Biochemist: The target is a NIPSNAP domain-containing protein from Streptomyces.

Target sequence: MTENGTPKLPYTEGSVWSLQFIQVKPGATSKYLDHLRGTWTPLMEEAKRQGVLTGYRILMGPPSGADDWNVLLVVEVPNMSSLDGYGQKIAAIEAGIRNGEHPTGTAELRGVLGAKLVREITLH

Starting minibinder: GAREMIEEALKELAKAKSKEEFKHKFDLHVDLLAPMFDKFSPEERKLFFDFANNGEEIYKALKAAQ

In silico complex, binder last:
């Protein structure tokens, strides 16, 4: 491997991941997941088709206590600049998919425990 | 900052013509704010949590103001 005067880092940077940490209330999991399937997932699929994001994941796991998340919503974009205007782009896509319908929301089914923006790395 | 983004969200939510429209748009605004969370100050993060986790109270407050 050749260094052209550029400092060598111990890693290479990859995609940017937006993480949303969700605590679904006891007994609400089926209803919450049905909502994601009917509303969130179609929005993410169309956003991916339009190149606004490159991937998404729904991760679910048992909480380690009453104060822990049990669902993690993940959105992947290729770089930080992809987040410029992201909200406007997603809102426009949502309006097009919805076609005048107003499906119910999830606010009473869950708490939002946090969010984080992270960068994937690959070690050398 | 977060305060300005939440104030704008509240203005849009006040235009909702039904509780169903409010609930839907509320979820959307939470999803739009979440990617910005890392850039919020600790005070701004508190505003976000107060918004994201209090949708029913926000609905009632907006309705009472009209």
């Amino acid at each position: 491997m050749t260094e052209n005067g550029t400092p060598k880092l111990p890693y290479t940077e990859g995609s940017v991941w937006s993480l949303q940490f969700i605590q679904v209330k006891p007994g609400a999991t089926s209803k919450y997941l049905d909502h994601l399937r009917g509303t969130w997932t179609p929005l993410m699929e169309e956003a991916k088709r339009q190149g606004v994001l490159t991937g998404y994941r729904i991760l679910m796991g048992p909480p380690s206590g009453a104060d822990d998340w049990n669902v993690l919503l993940v959105v992947e974009v290729p770089n930080m600049s992809s987040l410029d205007g992201y909200g406007q782009k997603i809102a426009a896509i949502e309006a097009g998919i919805r076609n005048g319908e107003h499906p119910t929301g999830t606010a009473e089914l869950r708490g939002v425990l946090g969010a984080k923006l992270v960068r994937e790395i690959t070690l050398h | 900052g977060a305060r300005e983004m939440i104030e704008e969200a509240l203005k849009e939510l006040a235009k909702a013509k039904s509780k169903e429209e409010f609930k839907h748009k509320f979820d959307l605004h939470v999803d739009l704010l979440a990617p910005m969370f890392d850039k919020f100050s600790p005070e701004e993060r508190k505003l976000f949590f107060d918004f994201a986790n209090n949708g029913e109270e926000i609905y009632k407050a907006l309705k009472a103001a009209q």

Structural biologist: All structures and outcomes here come from comparing computationally predicted interfaces, not from measurements.

Biochemist: The first round puts aspartate in place of Glu20, on the binder's second helix.

Structural biologist: Glu20 only grazes the target's His102 and Pro103. The mutation is expected to help greatly and becomes the baseline. Asp20 rests against target Thr104 and hydrogen-bonds to it, so the shorter side chain probably positions its carboxylate better for this loop.

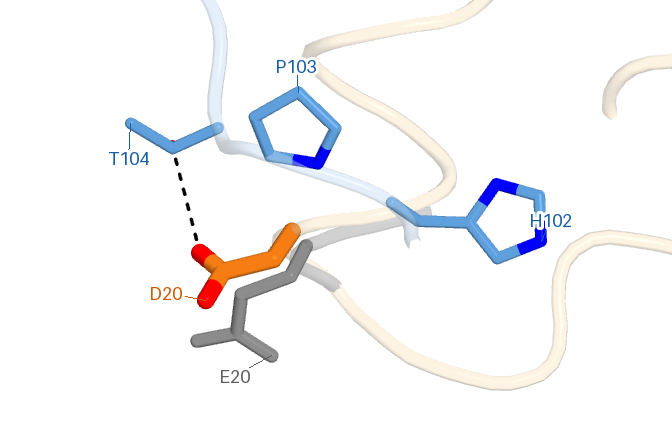
Aspartate (orange) in place of Glu20 (gray), with target His102, Pro103 and Thr104 in blue. Each close-up shows one of several predicted models, with close polar atoms joined by dashes; some don't hold up in repeat predictions, and the text doesn't count them.

Biochemist: What about aspartate in place of Phe49, on the third helix?

Structural biologist: Phe49 lies on the target strand at Leu113 and Gly114. This is predicted to be severely damaging, and no reliable binding pose emerges. A charge is probably costly where a ring covered the strand.

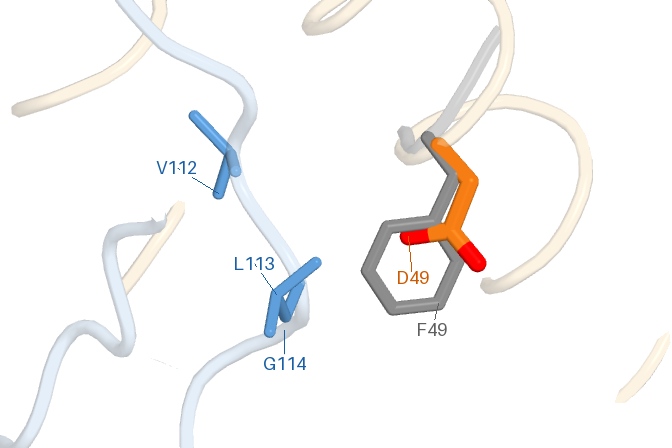
Aspartate in place of Phe49, with target Val112, Leu113 and Gly114.

Biochemist: And aspartate in place of nearby Ala52?

Structural biologist: Ala52 touches target Val112, and its backbone hydrogen-bonds to target Arg110. The variant is far inferior by the score. Its placement is uncertain, but this spot may lack room for a larger, charged group.

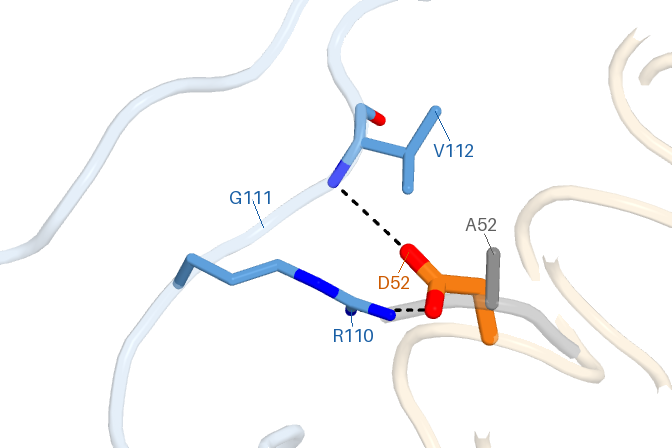
Aspartate in place of Ala52, with target Arg110, Gly111 and Val112.

Biochemist: On the second helix, asparagine in place of Asp20, with methionine in place of Leu28?

Structural biologist: Asp20 bonds to target Thr104, while Leu28 meets Glu94 on a target helix. The pair is expected to hurt. Met28 adds target Ala91, but Asn20 lacks the hydrogen bond, a plausible cause that this round cannot isolate.

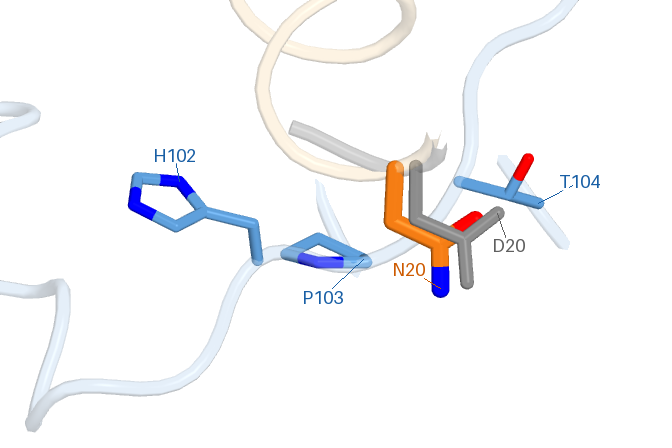
Asparagine in place of Asp20, with target His102, Pro103 and Thr104.

Biochemist: Serine in place of Lys23, on that same binder helix?

Structural biologist: Lys23 touches target Thr104 and forms a salt bridge with target Glu108. Serine is inferior by the score. It bonds to the target's Gly105 backbone, but the bridge disappears and binder Glu56 sits near Glu108, suggesting repulsion.

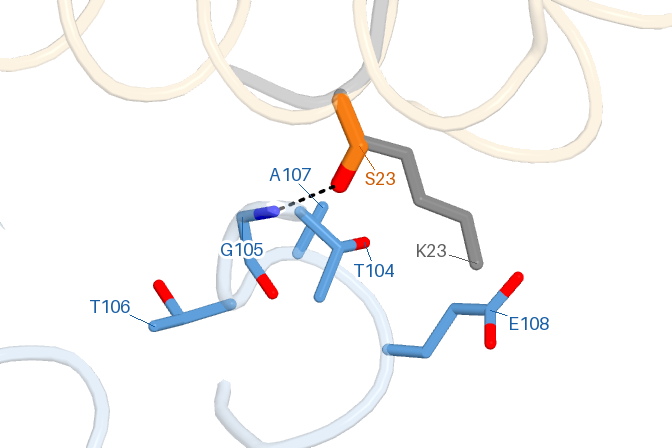
Serine in place of Lys23, with target Thr104, Gly105 and Glu108.

Biochemist: How does histidine in place of Lys23 fare?

Structural biologist: It replaces the same partner of Thr104 and Glu108, and is expected to hurt badly. His23 scarcely reaches the target, and binder Glu56 again lies near Glu108. Shorter and mostly neutral, histidine probably cannot supply lysine's charge pairing.

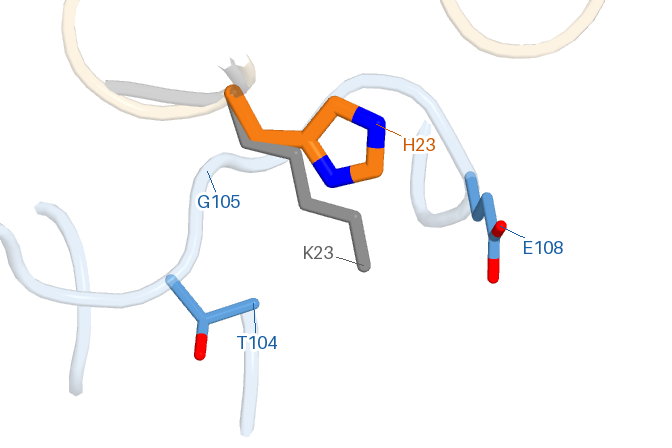
Histidine in place of Lys23, with target Thr104, Gly105 and Glu108.

Biochemist: Farther along the second helix, methionine in place of Pro35?

Structural biologist: Pro35 sits against target Ser18 and Tyr86. Methionine is predicted to be advantageous and joins the baseline. It keeps both contacts and reaches target Val75 and Leu83, apparently filling a hydrophobic patch between strands and helix.

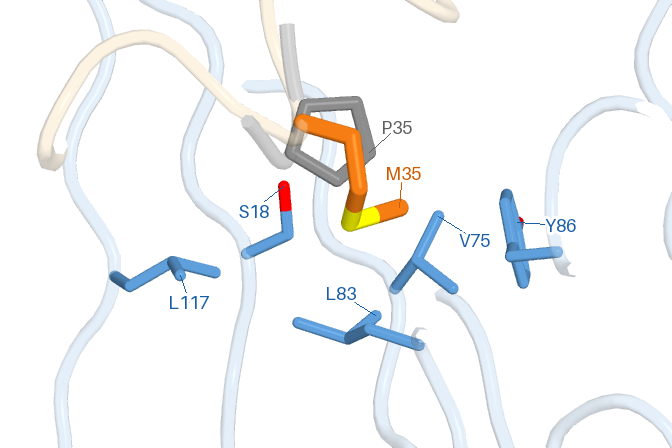
Methionine in place of Pro35, with target Ser18, Val75, Leu83 and Tyr86.

Biochemist: Isoleucine in place of His24, plus arginine in place of Glu56 on the fourth helix?

Structural biologist: His24 hydrogen-bonds to target Glu94 and touches Pro103; Glu56 just brushes target Glu108. Together the mutations are far inferior by the score. Arg56 gains a salt bridge to Glu108, but Ile24 meets target Glu94 and Arg98 without hydrogen bonding, and binder Asp20 loses Thr104. Those losses may outweigh the gain.

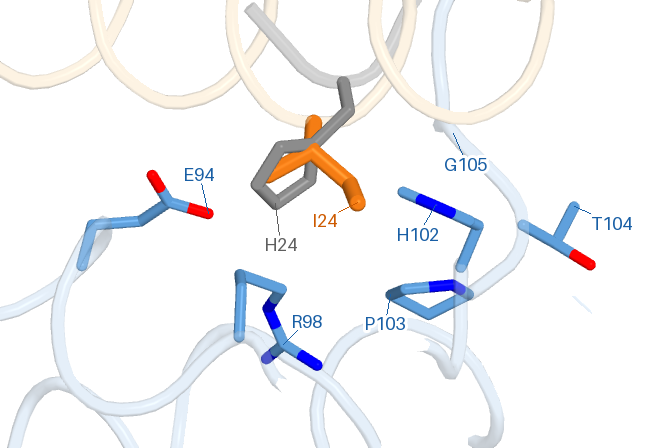
Isoleucine in place of His24, with target Glu94, Arg98 and Pro103.

Biochemist: Aspartate in place of Lys23, with glutamine in place of Asp31?

Structural biologist: Lys23 pairs with target Glu108, and Asp31, midway along the second helix, bonds to target Gln20. The combination is predicted to be very damaging. Gln31 switches to target Trp40, while Asp23 keeps only target Gly105. Reversing the charge near Glu108 looks unfavorable, though either mutation could contribute.

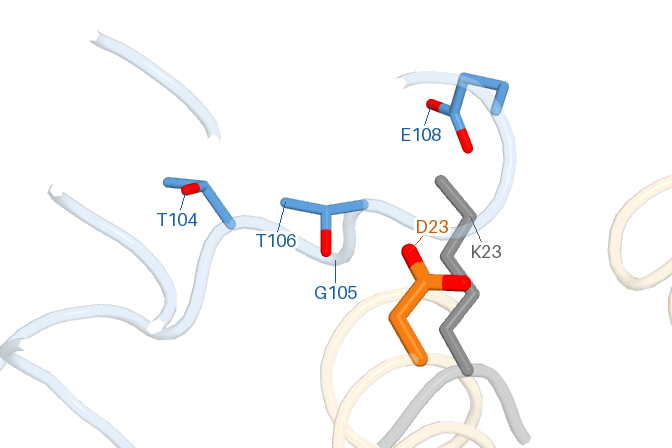
Aspartate in place of Lys23, with target Thr104, Gly105 and Glu108.

Biochemist: Phenylalanine in place of Met35, and lysine in place of Phe49?

Structural biologist: Met35 occupies the hydrophobic patch, and Phe49 covers target Leu113 and Gly114. This round is expected to hurt. Phe35 retains methionine's partners, whereas Lys49 trades packing for a bond to the Leu113 backbone. That trade is a possible but unproven cause.

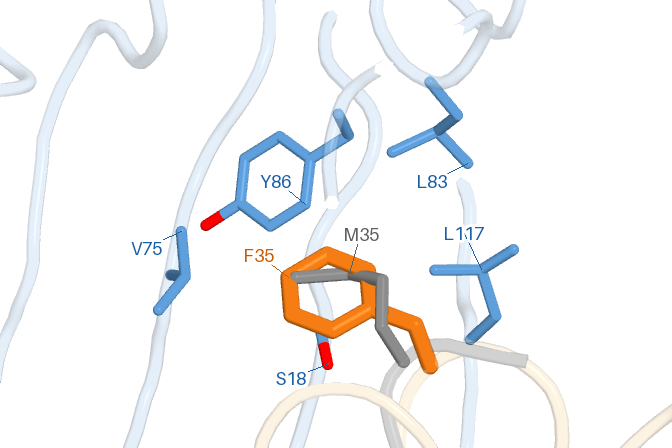
Phenylalanine in place of Met35, with target Val75, Leu83 and Tyr86.

Biochemist: Glutamine in place of Lys23, with valine in place of Asp38, late in the second helix?

Structural biologist: Lys23 bridges to target Glu108, and Asp38 leans on target Leu117. By the score, the result is far inferior. Val38 keeps Leu117 and Gln23 bonds to the target's Gly105 backbone, but the salt bridge and binder Asp20's hydrogen bond vanish, probably loosening the hold on the loop.

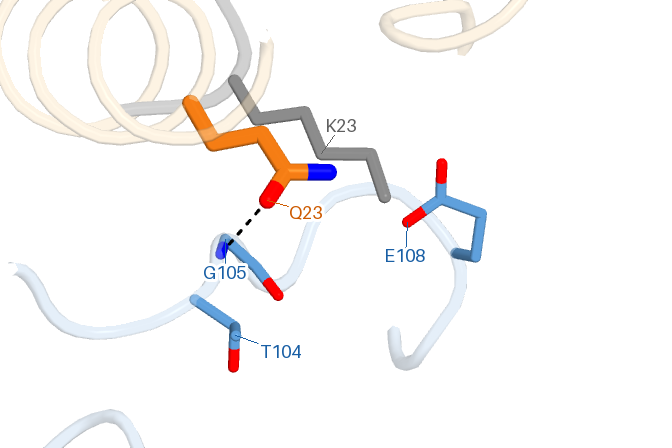
Glutamine in place of Lys23, with target Thr104, Gly105 and Glu108.

Biochemist: Threonine in place of Asp27, on the same helix?

Structural biologist: Asp27 nestles against target Gly105 and Thr106, bonding to the latter's side chain and backbone. Threonine is predicted to be highly damaging. Of those bonds it keeps only the backbone one, and binder Asp20 and Ala52 lose hydrogen bonds too. The carboxylate seems to organize a wider polar network.

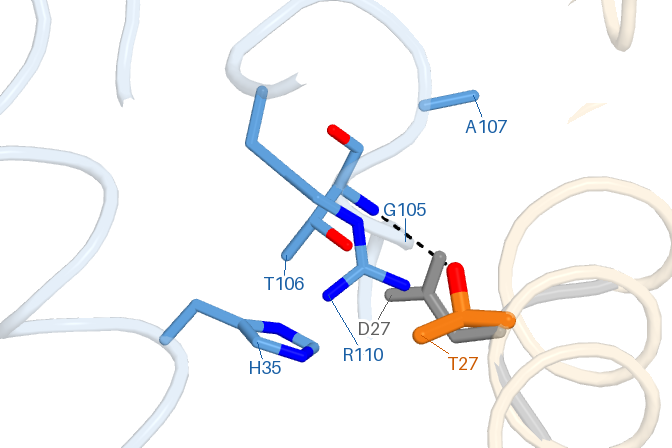
Threonine in place of Asp27, with target Gly105, Thr106 and Arg110.

Biochemist: Next door, tryptophan in place of Phe26?

Structural biologist: Phe26 contacts target Ala107. Tryptophan is inferior by the score, although it additionally reaches target Thr106 and Arg110. The contacts don't explain this one.

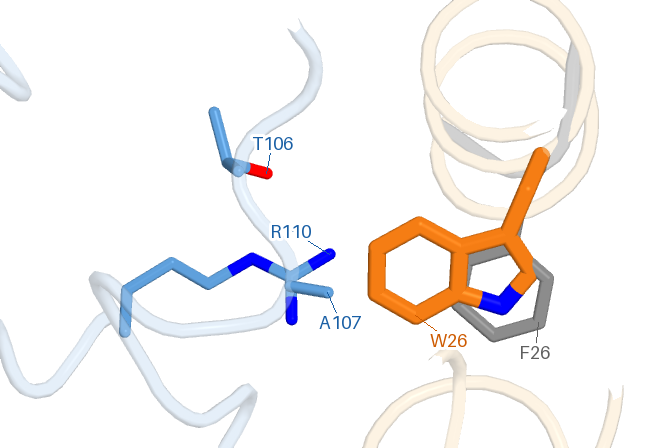
Tryptophan in place of Phe26, with target Thr106, Ala107 and Arg110.

Biochemist: Isoleucine in place of Phe26, with aspartate in place of Val30, a turn away?

Structural biologist: Phe26 rests on Ala107, and Val30 skims target Gln20, Arg110 and Val112. The pair is expected to hurt greatly, leaving no dependable pose. Losing the ring or burying a charge could each be responsible.

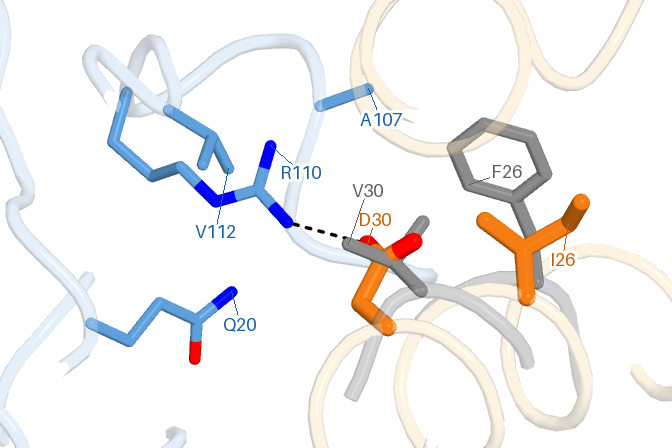
Isoleucine and aspartate in place of Phe26 and Val30, with target Gln20, Ala107, Arg110 and Val112.

Biochemist: What does isoleucine in place of Met35 do?

Structural biologist: Met35 touches target Ser18, Val75, Leu83 and Tyr86. Isoleucine is predicted to be tolerated, with essentially no change, so methionine stays. Ile35 contacts just Leu83 and Tyr86, which may be the important part of the patch.

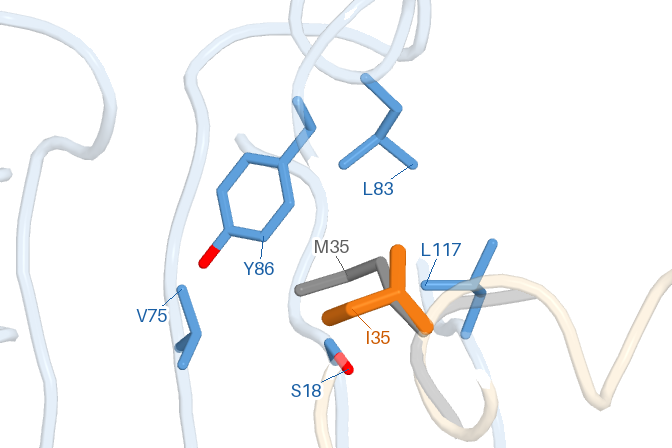
Isoleucine in place of Met35, with target Ser18, Val75, Leu83 and Tyr86.

Biochemist: Serine in place of Lys23, together with valine in place of Phe37?

Structural biologist: Lys23 pairs with target Glu108; Phe37, farther down the helix, lies on target Ala115. The variant is level by the score and isn't kept. Ser23 bonds to the target's Gly105 backbone, Val37 adds target Lys116, and binder Phe48 and Phe49 gain strand contacts, perhaps offsetting the missing bridge.

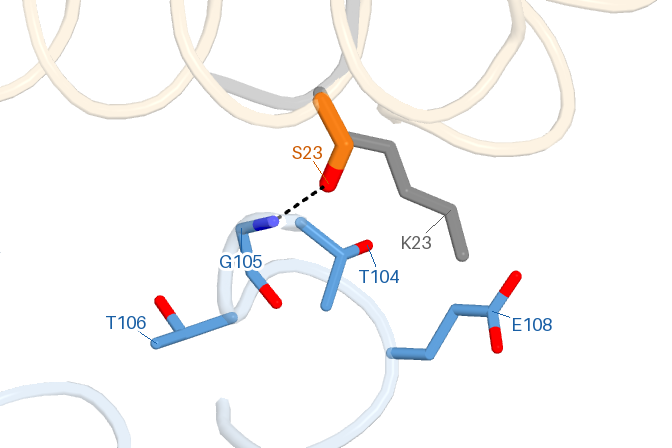
Serine in place of Lys23, with target Thr104, Gly105, Thr106 and Glu108.

Biochemist: And serine in place of Lys23 alone, on the current baseline?

Structural biologist: Here lysine contacts target Thr104, Gly105 and Glu108. Serine is predicted to be damaging. Its bond to the Gly105 backbone apparently cannot replace the salt bridge, which suggests Val37 compensates in the previous round.

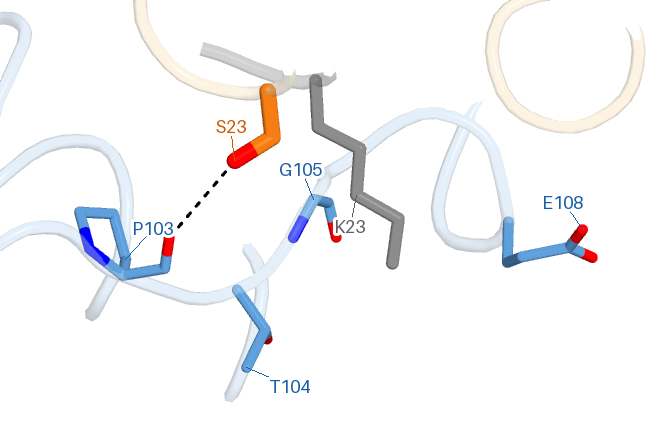
Serine in place of Lys23, with target Pro103, Thr104, Gly105 and Glu108.

Biochemist: Histidine in place of Asp38, with leucine in place of Phe49?

Structural biologist: Asp38 touches target Leu117, and Phe49 covers target Leu113 and Gly114. The pair is superior by the score and enters the baseline. His38 keeps Leu117, while Leu49 shifts onto target Val112. Removing a charge beside Leu117 or fitting the strand better might explain it; neither mutation can take sole credit.

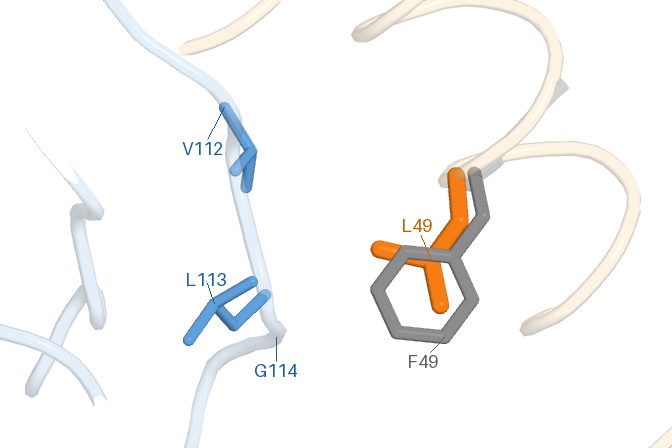
Leucine in place of Phe49, with target Val112, Leu113 and Gly114.

Biochemist: Which design comes out best overall?

Structural biologist: The one carrying Asp20, Met35, His38 and Leu49. It is far superior to the start by the score, with a confidently predicted interface.

Final sequence: GAREMIEEALKELAKAKSKDEFKHKFDLHVDLLAMMFHKFSPEERKLFLDFANNGEEIYKALKAAQ

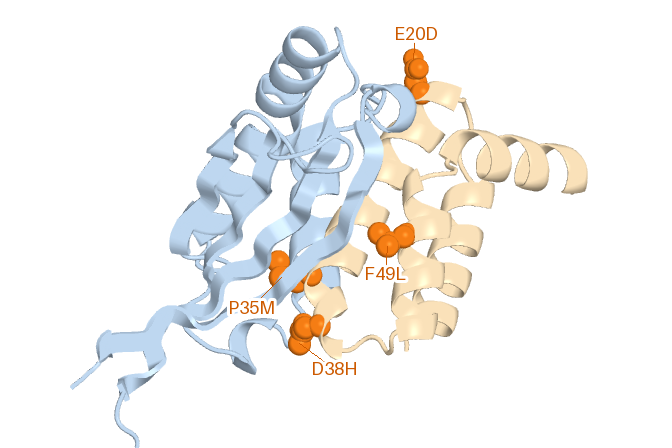
The final complex, with the target pale blue, the binder pale orange and the mutated side chains as orange spheres.

Biochemist: So what does this target want from a binder?

Structural biologist: The predictions favor a polar stretch on the binder's second helix: Asp20 and Asp27 bonding to the target's Thr104 and Thr106, Lys23 pairing with its Glu108, and probably His24 and Asp31 bonding to its Glu94 and Gln20.

They also favor nonpolar packing: methionine or isoleucine at binder position 35 against target Leu83 and Tyr86, phenylalanine at 26 against target Ala107, and small Ala52 and hydrophobic Leu49 against target Val112. Leu49 is supported only in combination with His38.

They argue against charges at binder positions 49 and 52, and possibly 30, against tryptophan at 26 or threonine at 27, and against giving up Lys23's salt bridge without compensation elsewhere.